Substitutions in an antibody Fv against a Knr4/Smi1-like protein

The surface this antibody covers is a patch of helices, strands and loops where acidic side chains mingle with hydrophobic ones. It belongs to a Knr4/Smi1-like domain-containing protein from Bacillales. However plausible they look, all structures and binding effects here are computed, not measured.

Target sequence: MAEIFGSHKNLSLEQIEKFEIEYNVKLTKLYKIFLLKWNGGKVAPNLFTISGEQGRSVLNVFYGIGDMYDNLADFIDIMDERLPAGFIPIGDDPAGNAICLGTKEPYYEKIYFWDHEQEPENSDDMSNMYFLANNIEEFLNSLYGEDEQNNS

Starting Fv: VH: EVQLLESGGGLVQPGGSLRLSCAASGFTFSDFAMSWVRQAPGKGLEWVSAIDDDGGSTYYADSVKGRFTISRDNSKNTLYLQMNSLRAEDTAVYYCVKGLLKKIKFGIFIIDSWGRGTTVTVSS VL: QSVLTQPPSVSEAPGQRVTIACSGSSSNIGRHPVSWYQQLPGKAPTLLIYYSKRRPSGVSDRFSGSKSGTSASLAISGLQSEDEADYYCAASDSSTNSLVFGGGTKVTVL

Structure prediction before any mutation:
Amino acid sequence: MAEIFGSHKNLSLEQIEKFEIEYNVKLTKLYKIFLLKWNGGKVAPNLFTISGEQGRSVLNVFYGIGDMYDNLADFIDIMDERLPAGFIPIGDDPAGNAICLGTKEPYYEKIYFWDHEQEPENSDDMSNMYFLANNIEEFLNSLYGEDEQNNS
Amino acid sequence: EVQLLESGGGLVQPGGSLRLSCAASGFTFSDFAMSWVRQAPGKGLEWVSAIDDDGGSTYYADSVKGRFTISRDNSKNTLYLQMNSLRAEDTAVYYCVKGLLKKIKFGIFIIDSWGRGTTVTVSS
Amino acid sequence: QSVLTQPPSVSEAPGQRVTIACSGSSSNIGRHPVSWYQQLPGKAPTLLIYYSKRRPSGVSDRFSGSKSGTSASLAISGLQSEDEADYYCAASDSSTNSLVFGGGTKVTVL
Repeated sequence: MAEIFGSHKNLSLEQIEKFEIEYNVKLTKLYKIFLLKWNGGKVAPNLFTISGEQGRSVLNVFYGIGDMYDNLADFIDIMDERLPAGFIPIGDDPAGNAICLGTKEPYYEKIYFWDHEQEPENSDDMSNMYFLANNIEEFLNSLYGEDEQNNS
Repeated sequence: EVQLLESGGGLVQPGGSLRLSCAASGFTFSDFAMSWVRQAPGKGLEWVSAIDDDGGSTYYADSVKGRFTISRDNSKNTLYLQMNSLRAEDTAVYYCVKGLLKKIKFGIFIIDSWGRGTTVTVSS
Repeated sequence: QSVLTQPPSVSEAPGQRVTIACSGSSSNIGRHPVSWYQQLPGKAPTLLIYYSKRRPSGVSDRFSGSKSGTSASLAISGLQSEDEADYYCAASDSSTNSLVFGGGTKVTVL
């Protein structure tokens, strides 16, 4: 089970809903449950597999709601018009790639990897988007450490 | 309080070299991308180069590629710009600038803080 | 020629509103957030607006930014003599992997 640490001040459902109104975004059910437990933070273990072809990466941080450095509002603004419609960034890796949450069908709740080195001309082109998990909880449960890869 | 103190500017002949330094304080230097921006006399701002927080990625304007090298020493809280094969058009005030973000994330550079600049004059 | 296009100067009387246009392309403003920098005479620039519309702590709410398509705008309301400066827009450019600036706009208070 992955452990989240360095999480920020706990959120109420009211604060999350105020954020949704202010930034005109509709967060997903399971992701809001996640935010109620952990307002951003670092994760251990933090390795994840993108695919056999793309390899693996390291989860750097989940964004939180508030005035912290790695905040959700700022990265939604940064990635505005760069992500396919119906996605928001919720975290990143050390190389500047994004971990994204689908907010609308057919990607509702789904977690994707966005590869900045393969960014397409049309932001709705999914060619640099790689499926990671069906929801945030599944993604957390998929994280592993270096020792797990070395075990036989 | 963020402080960025540039040094190493001066008068140099065309074809010469200079090394600029920027001593940083008032923030955790190793947490932020850094950059150099220059301004020729009476002209606008021109981006020169950028480096991510650990030095793993570097970026250069076309006008300086192959001649300039950005680097950092996080143990000394210092940013560097090695300038070789200098030309008259490199004459400018060079500003050390602190990025807003840790990485040059998603290809984005936003300047949070500026130094006071150091003057480089390339003249025969 | 600067990559982003700004008018070279604008002027207005004290208390009035000025706007500064910044025009770019799909590879810069159309894809990336805009920042604005104020350069007072003889000084280094300072950050005025980031993420197209946000103000850092300490920047007056008389300054506002906006972005639409491949264009951005800075507005200064309640114009004061201390607002006389050069103003630069900037954005990242994905076609050149660089930061690009506008040519700057000199604001004069009449």

Binder residues are marked HC (heavy chain) or LC (light chain), and unmarked residues are the target's. Numbering is sequential along each chain.

1. Is binding predicted to be better or worse with isoleucine in place of HC Leu100 and HC Leu101, arginine in place of HC Ile108, and glycine in place of LC Arg54? In CDR-H3, HC Leu100 grazes Tyr69, HC Leu101 rests on Phe75 and Ile78, and HC Ile108 meets Ile78. LC Arg54, in CDR-L2, lies against Tyr23 and forms salt bridges with Asp74 and Asp77. Worse. The variant has no reliable pose. Lost salt bridges or a charge beside hydrophobic Ile78 could be responsible, but the substitutions cannot be separated.

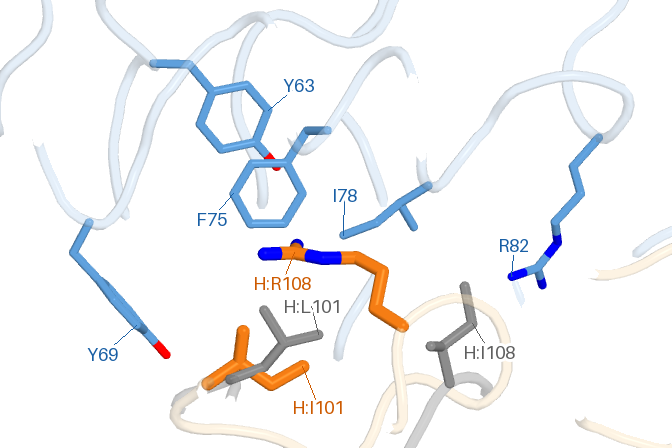
HC Ile108 to arginine and HC Leu101 to isoleucine, laid onto the earlier pose near Tyr69, Phe75, Ile78 and Arg82, with old side chains gray, new ones orange and target residues blue. These views use one predicted model apiece and draw its polar contacts as dashes; the text follows the consensus of the predictions, so the two can differ.

2. Is a variant with only isoleucine in place of LC Arg54, the partner of Tyr23, Asp74 and Asp77, a stronger or weaker predicted binder than the starting design? Weaker. Its placement is uncertain. Isoleucine offers hydrophobic bulk but no charge, so the helix's two aspartates probably need a positive partner.

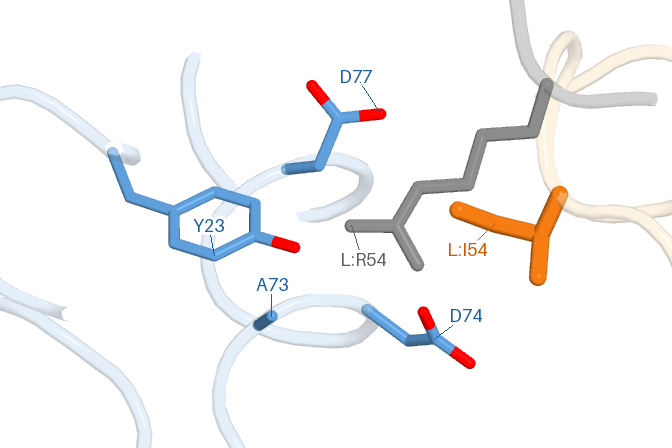
LC Arg54 to isoleucine, with Tyr23, Asp74 and Asp77.

3. Before ordering isoleucine in place of HC Leu101 and leucine in place of HC Phe106, should we expect them to hurt binding? HC Leu101 touches Phe75 and Ile78. HC Phe106, in CDR-H3, nestles among Phe75, Ile78, Met79, Gly96, Asn97, Ala98 and Trp114, with a backbone hydrogen bond to Arg82. No, they are essentially neutral, and the starting design stays. HC Ile101 makes no consistent contact, and HC Leu106 reaches only Met79 and Gly96. The contacts do not explain why so much loss costs so little.

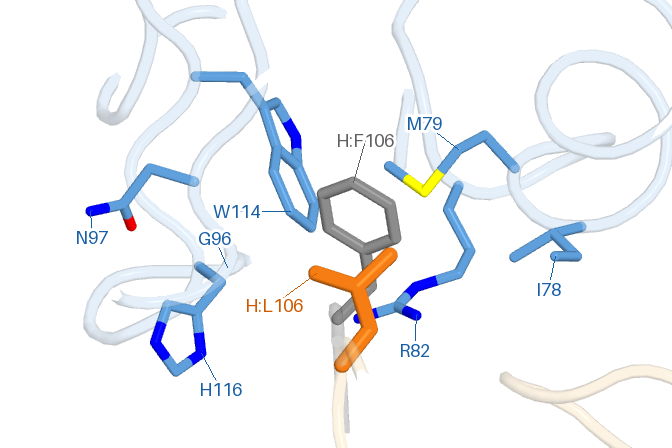
HC Phe106 to leucine, with Ile78, Met79, Gly96 and Trp114.

4. Would the modelled Fv bind better or worse with tyrosine in place of HC Phe106, in that same largely hydrophobic pocket? Worse. No convincing pose emerges. Since the smaller leucine appears tolerated, the added hydroxyl may crowd the pocket or be buried without a partner.

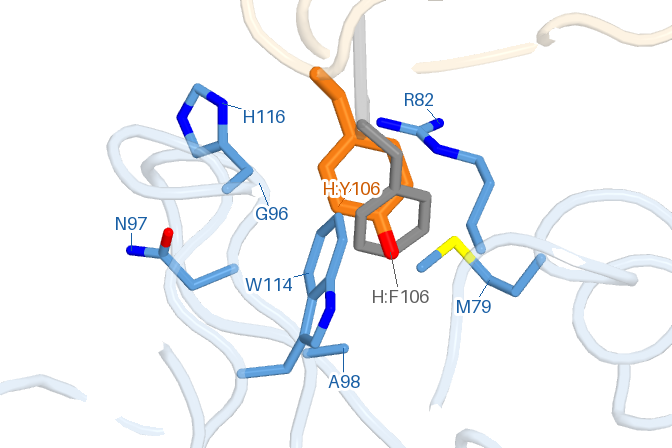
HC Phe106 to tyrosine, with Met79, Gly96, Ala98 and Trp114.

5. Do glycine in place of HC Asp31 and asparagine in place of LC Pro33 give a stronger or weaker predicted binder? HC Asp31, in CDR-H1, has no regular target partner, and LC Pro33, in CDR-L1, just brushes Ile78. Weaker. The complex cannot be modelled with confidence. Such sparse contacts explain little, though either substitution might loosen its loop.

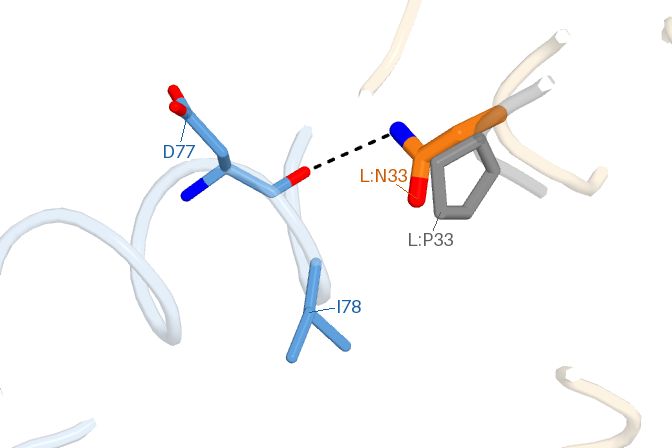
LC Pro33 to asparagine, with Asp77 and Ile78.

6. Should we expect arginine in place of HC Lys102 to hurt binding? This CDR-H3 lysine leans on Tyr69 and makes a backbone hydrogen bond to it. No, it is about neutral and is not kept. Arginine preserves both interactions, although HC Leu101 loses touch with Phe75. Either long, basic side chain seems to serve.

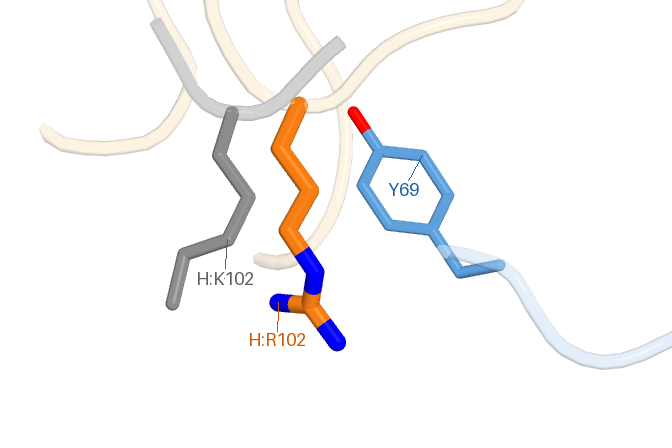
HC Lys102 to arginine, with Tyr69.

7. Is predicted binding better or worse with alanine in place of HC Ile108, which sits against Ile78? Worse. The pose becomes doubtful. In this setting, a methyl group probably covers too little of Ile78 or gives CDR-H3 too little support.

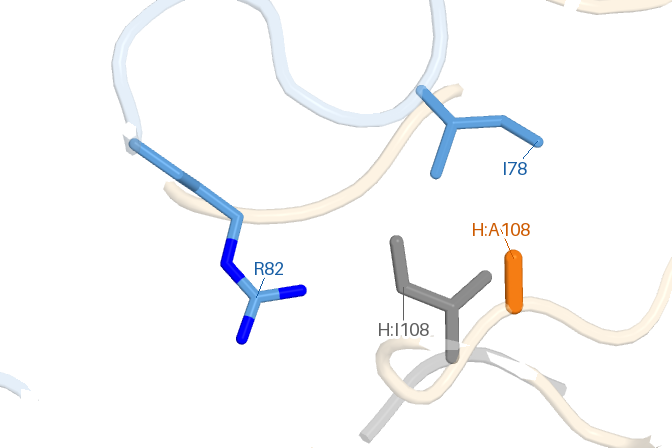
HC Ile108 to alanine, with Ile78 and Arg82.

8. With valine in place of HC Phe32 and glycine in place of HC Lys105, is the Fv a stronger or weaker predicted binder? HC Phe32, in CDR-H1, contacts Tyr69. HC Lys105, in CDR-H3, runs along Phe75 and forms salt bridges with Asp70 and Asp92. Weaker. No dependable pose is found. Removing the lysine's charge from between two aspartates is a plausible cause, but valine may share the blame.

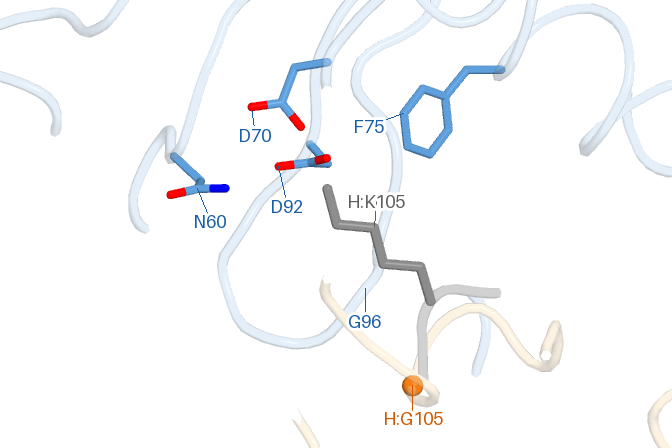
HC Lys105 to glycine, with Asp70, Phe75 and Asp92.

9. Before we order histidine in place of HC Phe32 and arginine in place of HC Leu100, do the predictions say binding suffers? Both old residues meet Tyr69, the leucine only faintly. No, it improves greatly, and this becomes the best design so far. HC His32 stays against Tyr69 and adds a hydrogen bond to it, while HC Arg100 forms a salt bridge with Asp74. Elsewhere, HC Asp31 settles against Tyr69, LC Arg31 hydrogen-bonds to the Pro120 backbone, and LC Tyr51 hydrogen-bonds to Asp74. The pair may seat the whole Fv better, though neither can be credited alone.

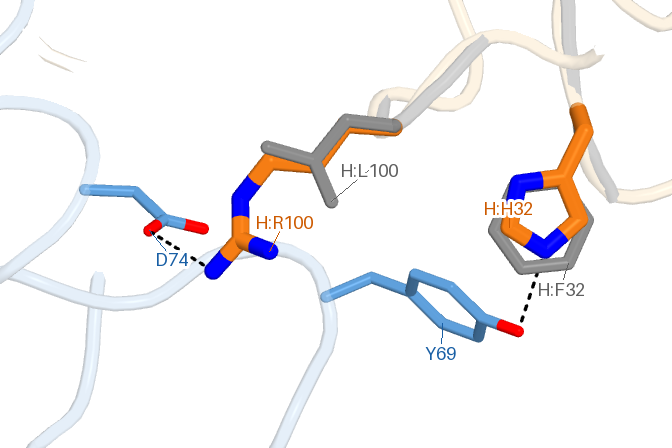
HC Phe32 to histidine and HC Leu100 to arginine, with Tyr69 and Asp74 and the old binder laid onto the new pose.

10. Would modelled binding be better or worse with leucine in place of HC His32, serine in place of HC Gly56, alanine in place of HC Ile108, and valine in place of LC Pro33? HC His32 hydrogen-bonds to Tyr69, and HC Gly56, in CDR-H2, has no lasting contact. Ile78 now lies against LC Pro33 but only grazes HC Ile108. Better, and all four are carried forward. HC Leu32 rests on Tyr69, HC Ala108 and LC Val33 both touch Ile78, and HC Ser56 stays out of contact. HC Lys105 loses Asp70 and Phe75, and LC Tyr51 loses its hydrogen bond. Improved hydrophobic fit may outweigh these losses. The alanine that hurt alone in variant 7 is accommodated here, which suggests that its effect depends on its surroundings.

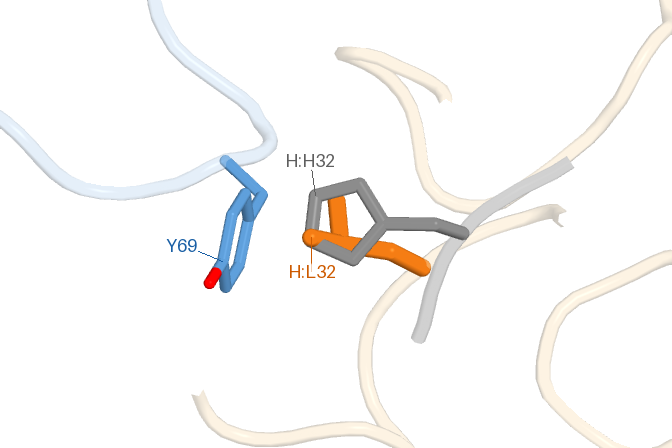
HC His32 to leucine, with Tyr69.

11. Does leucine in place of HC Ile110, a CDR-H3 residue with no persistent target contact, make a stronger or weaker predicted binder than the best design so far? Stronger, and it is kept. HC Leu110 reaches Ile78, and HC Lys105 regains Asp70 and Phe75 and fits against Asp92. Meanwhile HC Ala108 leaves Ile78, and HC Arg100 loses its salt bridge. Leucine branches farther from the backbone than isoleucine, which may let it meet the helix and resettle the loop.

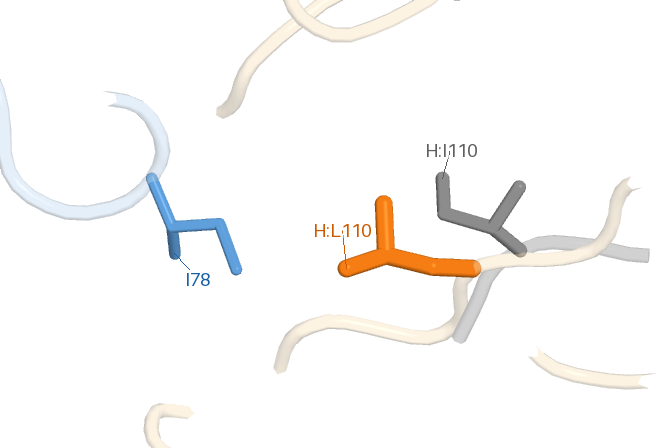
HC Ile110 to leucine, with Ile78.

12. Should we expect tyrosine in place of HC Arg100 and tryptophan in place of LC Arg31 to hurt binding? HC Arg100 now only skims Tyr69, while LC Arg31, in CDR-L1, lies against Arg82 and forms a salt bridge with Glu119. Yes, severely, and neither is kept. The pose shifts, with HC Tyr100 meeting His116 and LC Trp31 finding no stable partner. HC Leu101 leaves Phe75 and Ile78, and HC Lys105 loses Asp70. Trading two positive charges for bulky rings probably suits this acidic surface poorly, though their separate effects are unknown.

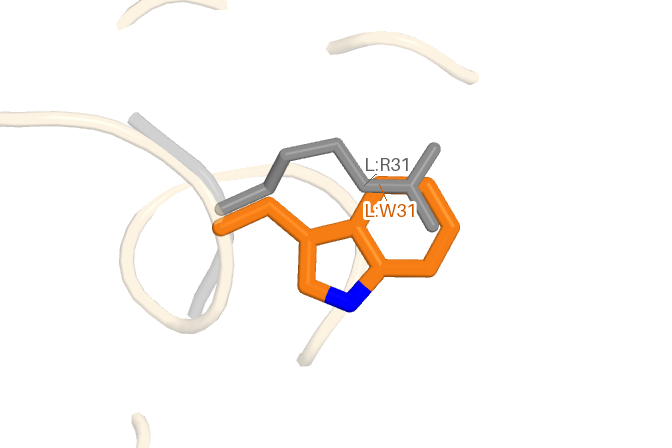
LC Arg31 to tryptophan, with the old binder laid onto the new pose and no target residue close enough to draw.

13. Is binding predicted to be better or worse with phenylalanine in place of HC Leu32, which rests on Tyr69? Far worse, so leucine stays. Although phenylalanine touched Tyr69 in the starting design, here it holds no consistent contact, and HC Lys105 fits less closely against Asp92. The large, rigid ring probably sits badly in the space beside Tyr69.

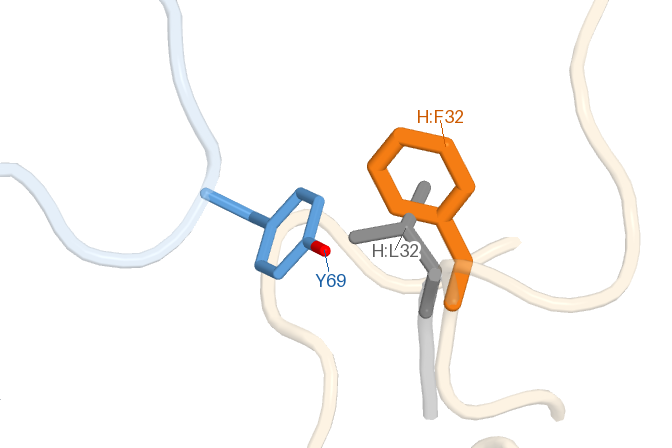
HC Leu32 to phenylalanine, with Tyr69.

14. Is a variant with histidine in place of HC Leu32, again beside Tyr69, a stronger or weaker predicted binder than the best design so far? Weaker, and it is set aside. Histidine touches Tyr69 and hydrogen-bonds to it, and HC Arg100 recovers its salt bridge with Asp74, so the contacts alone do not explain the decline. The polar bonds may not repay the cost of shedding water, or leucine may simply fit better.

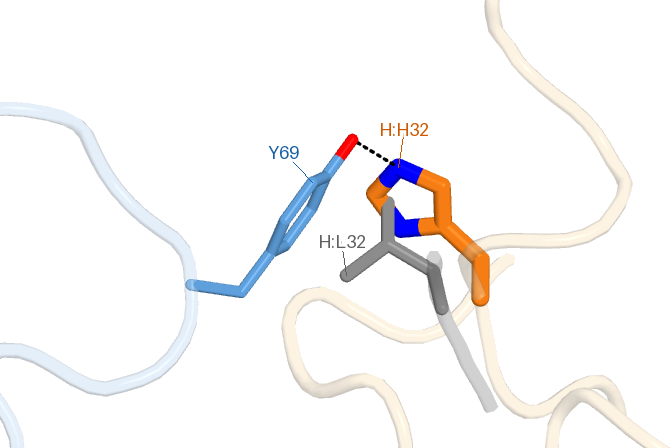
HC Leu32 to histidine, with Tyr69.

The best design overall is variant 11, which has a confidently modelled interface and is predicted to bind far better than the start. It carries HC Leu32, HC Ser56, HC Arg100, HC Ala108, HC Leu110 and LC Val33.

Final Fv: VH: EVQLLESGGGLVQPGGSLRLSCAASGFTFSDLAMSWVRQAPGKGLEWVSAIDDDGSSTYYADSVKGRFTISRDNSKNTLYLQMNSLRAEDTAVYYCVKGRLKKIKFGAFLIDSWGRGTTVTVSS VL: QSVLTQPPSVSEAPGQRVTIACSGSSSNIGRHVVSWYQQLPGKAPTLLIYYSKRRPSGVSDRFSGSKSGTSASLAISGLQSEDEADYYCAASDSSTNSLVFGGGTKVTVL

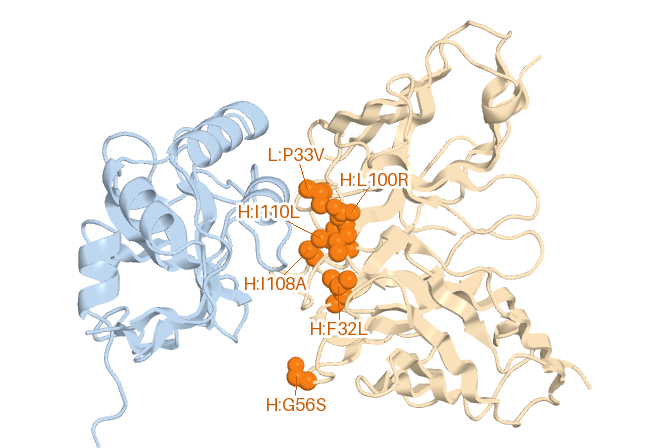
The whole final complex, with the target pale blue, the binder pale orange and side chains that differ from the start as orange spheres.

The predictions favor a binder that covers this target's hydrophobic center and meets the surrounding acids with positive charges. HC Leu101, HC Leu110, LC Val33 and LC Tyr51 gather around Ile78, and HC Phe106 fills the pocket by Met79 and Trp114, where a nonpolar side chain seems to be needed. The charges come from HC Lys105 at Asp70 and Asp92, LC Arg54 at Asp77, and LC Arg31 at Glu119, though only LC Arg54 was changed alone. Beside Tyr69, leucine is favored at HC 32, and either lysine or arginine serves at HC 102. The predictions argue against removing the charged anchors, placing a ring at HC 32 (especially phenylalanine), adding a hydroxyl to HC Phe106, or trimming HC Ile108 with no other change.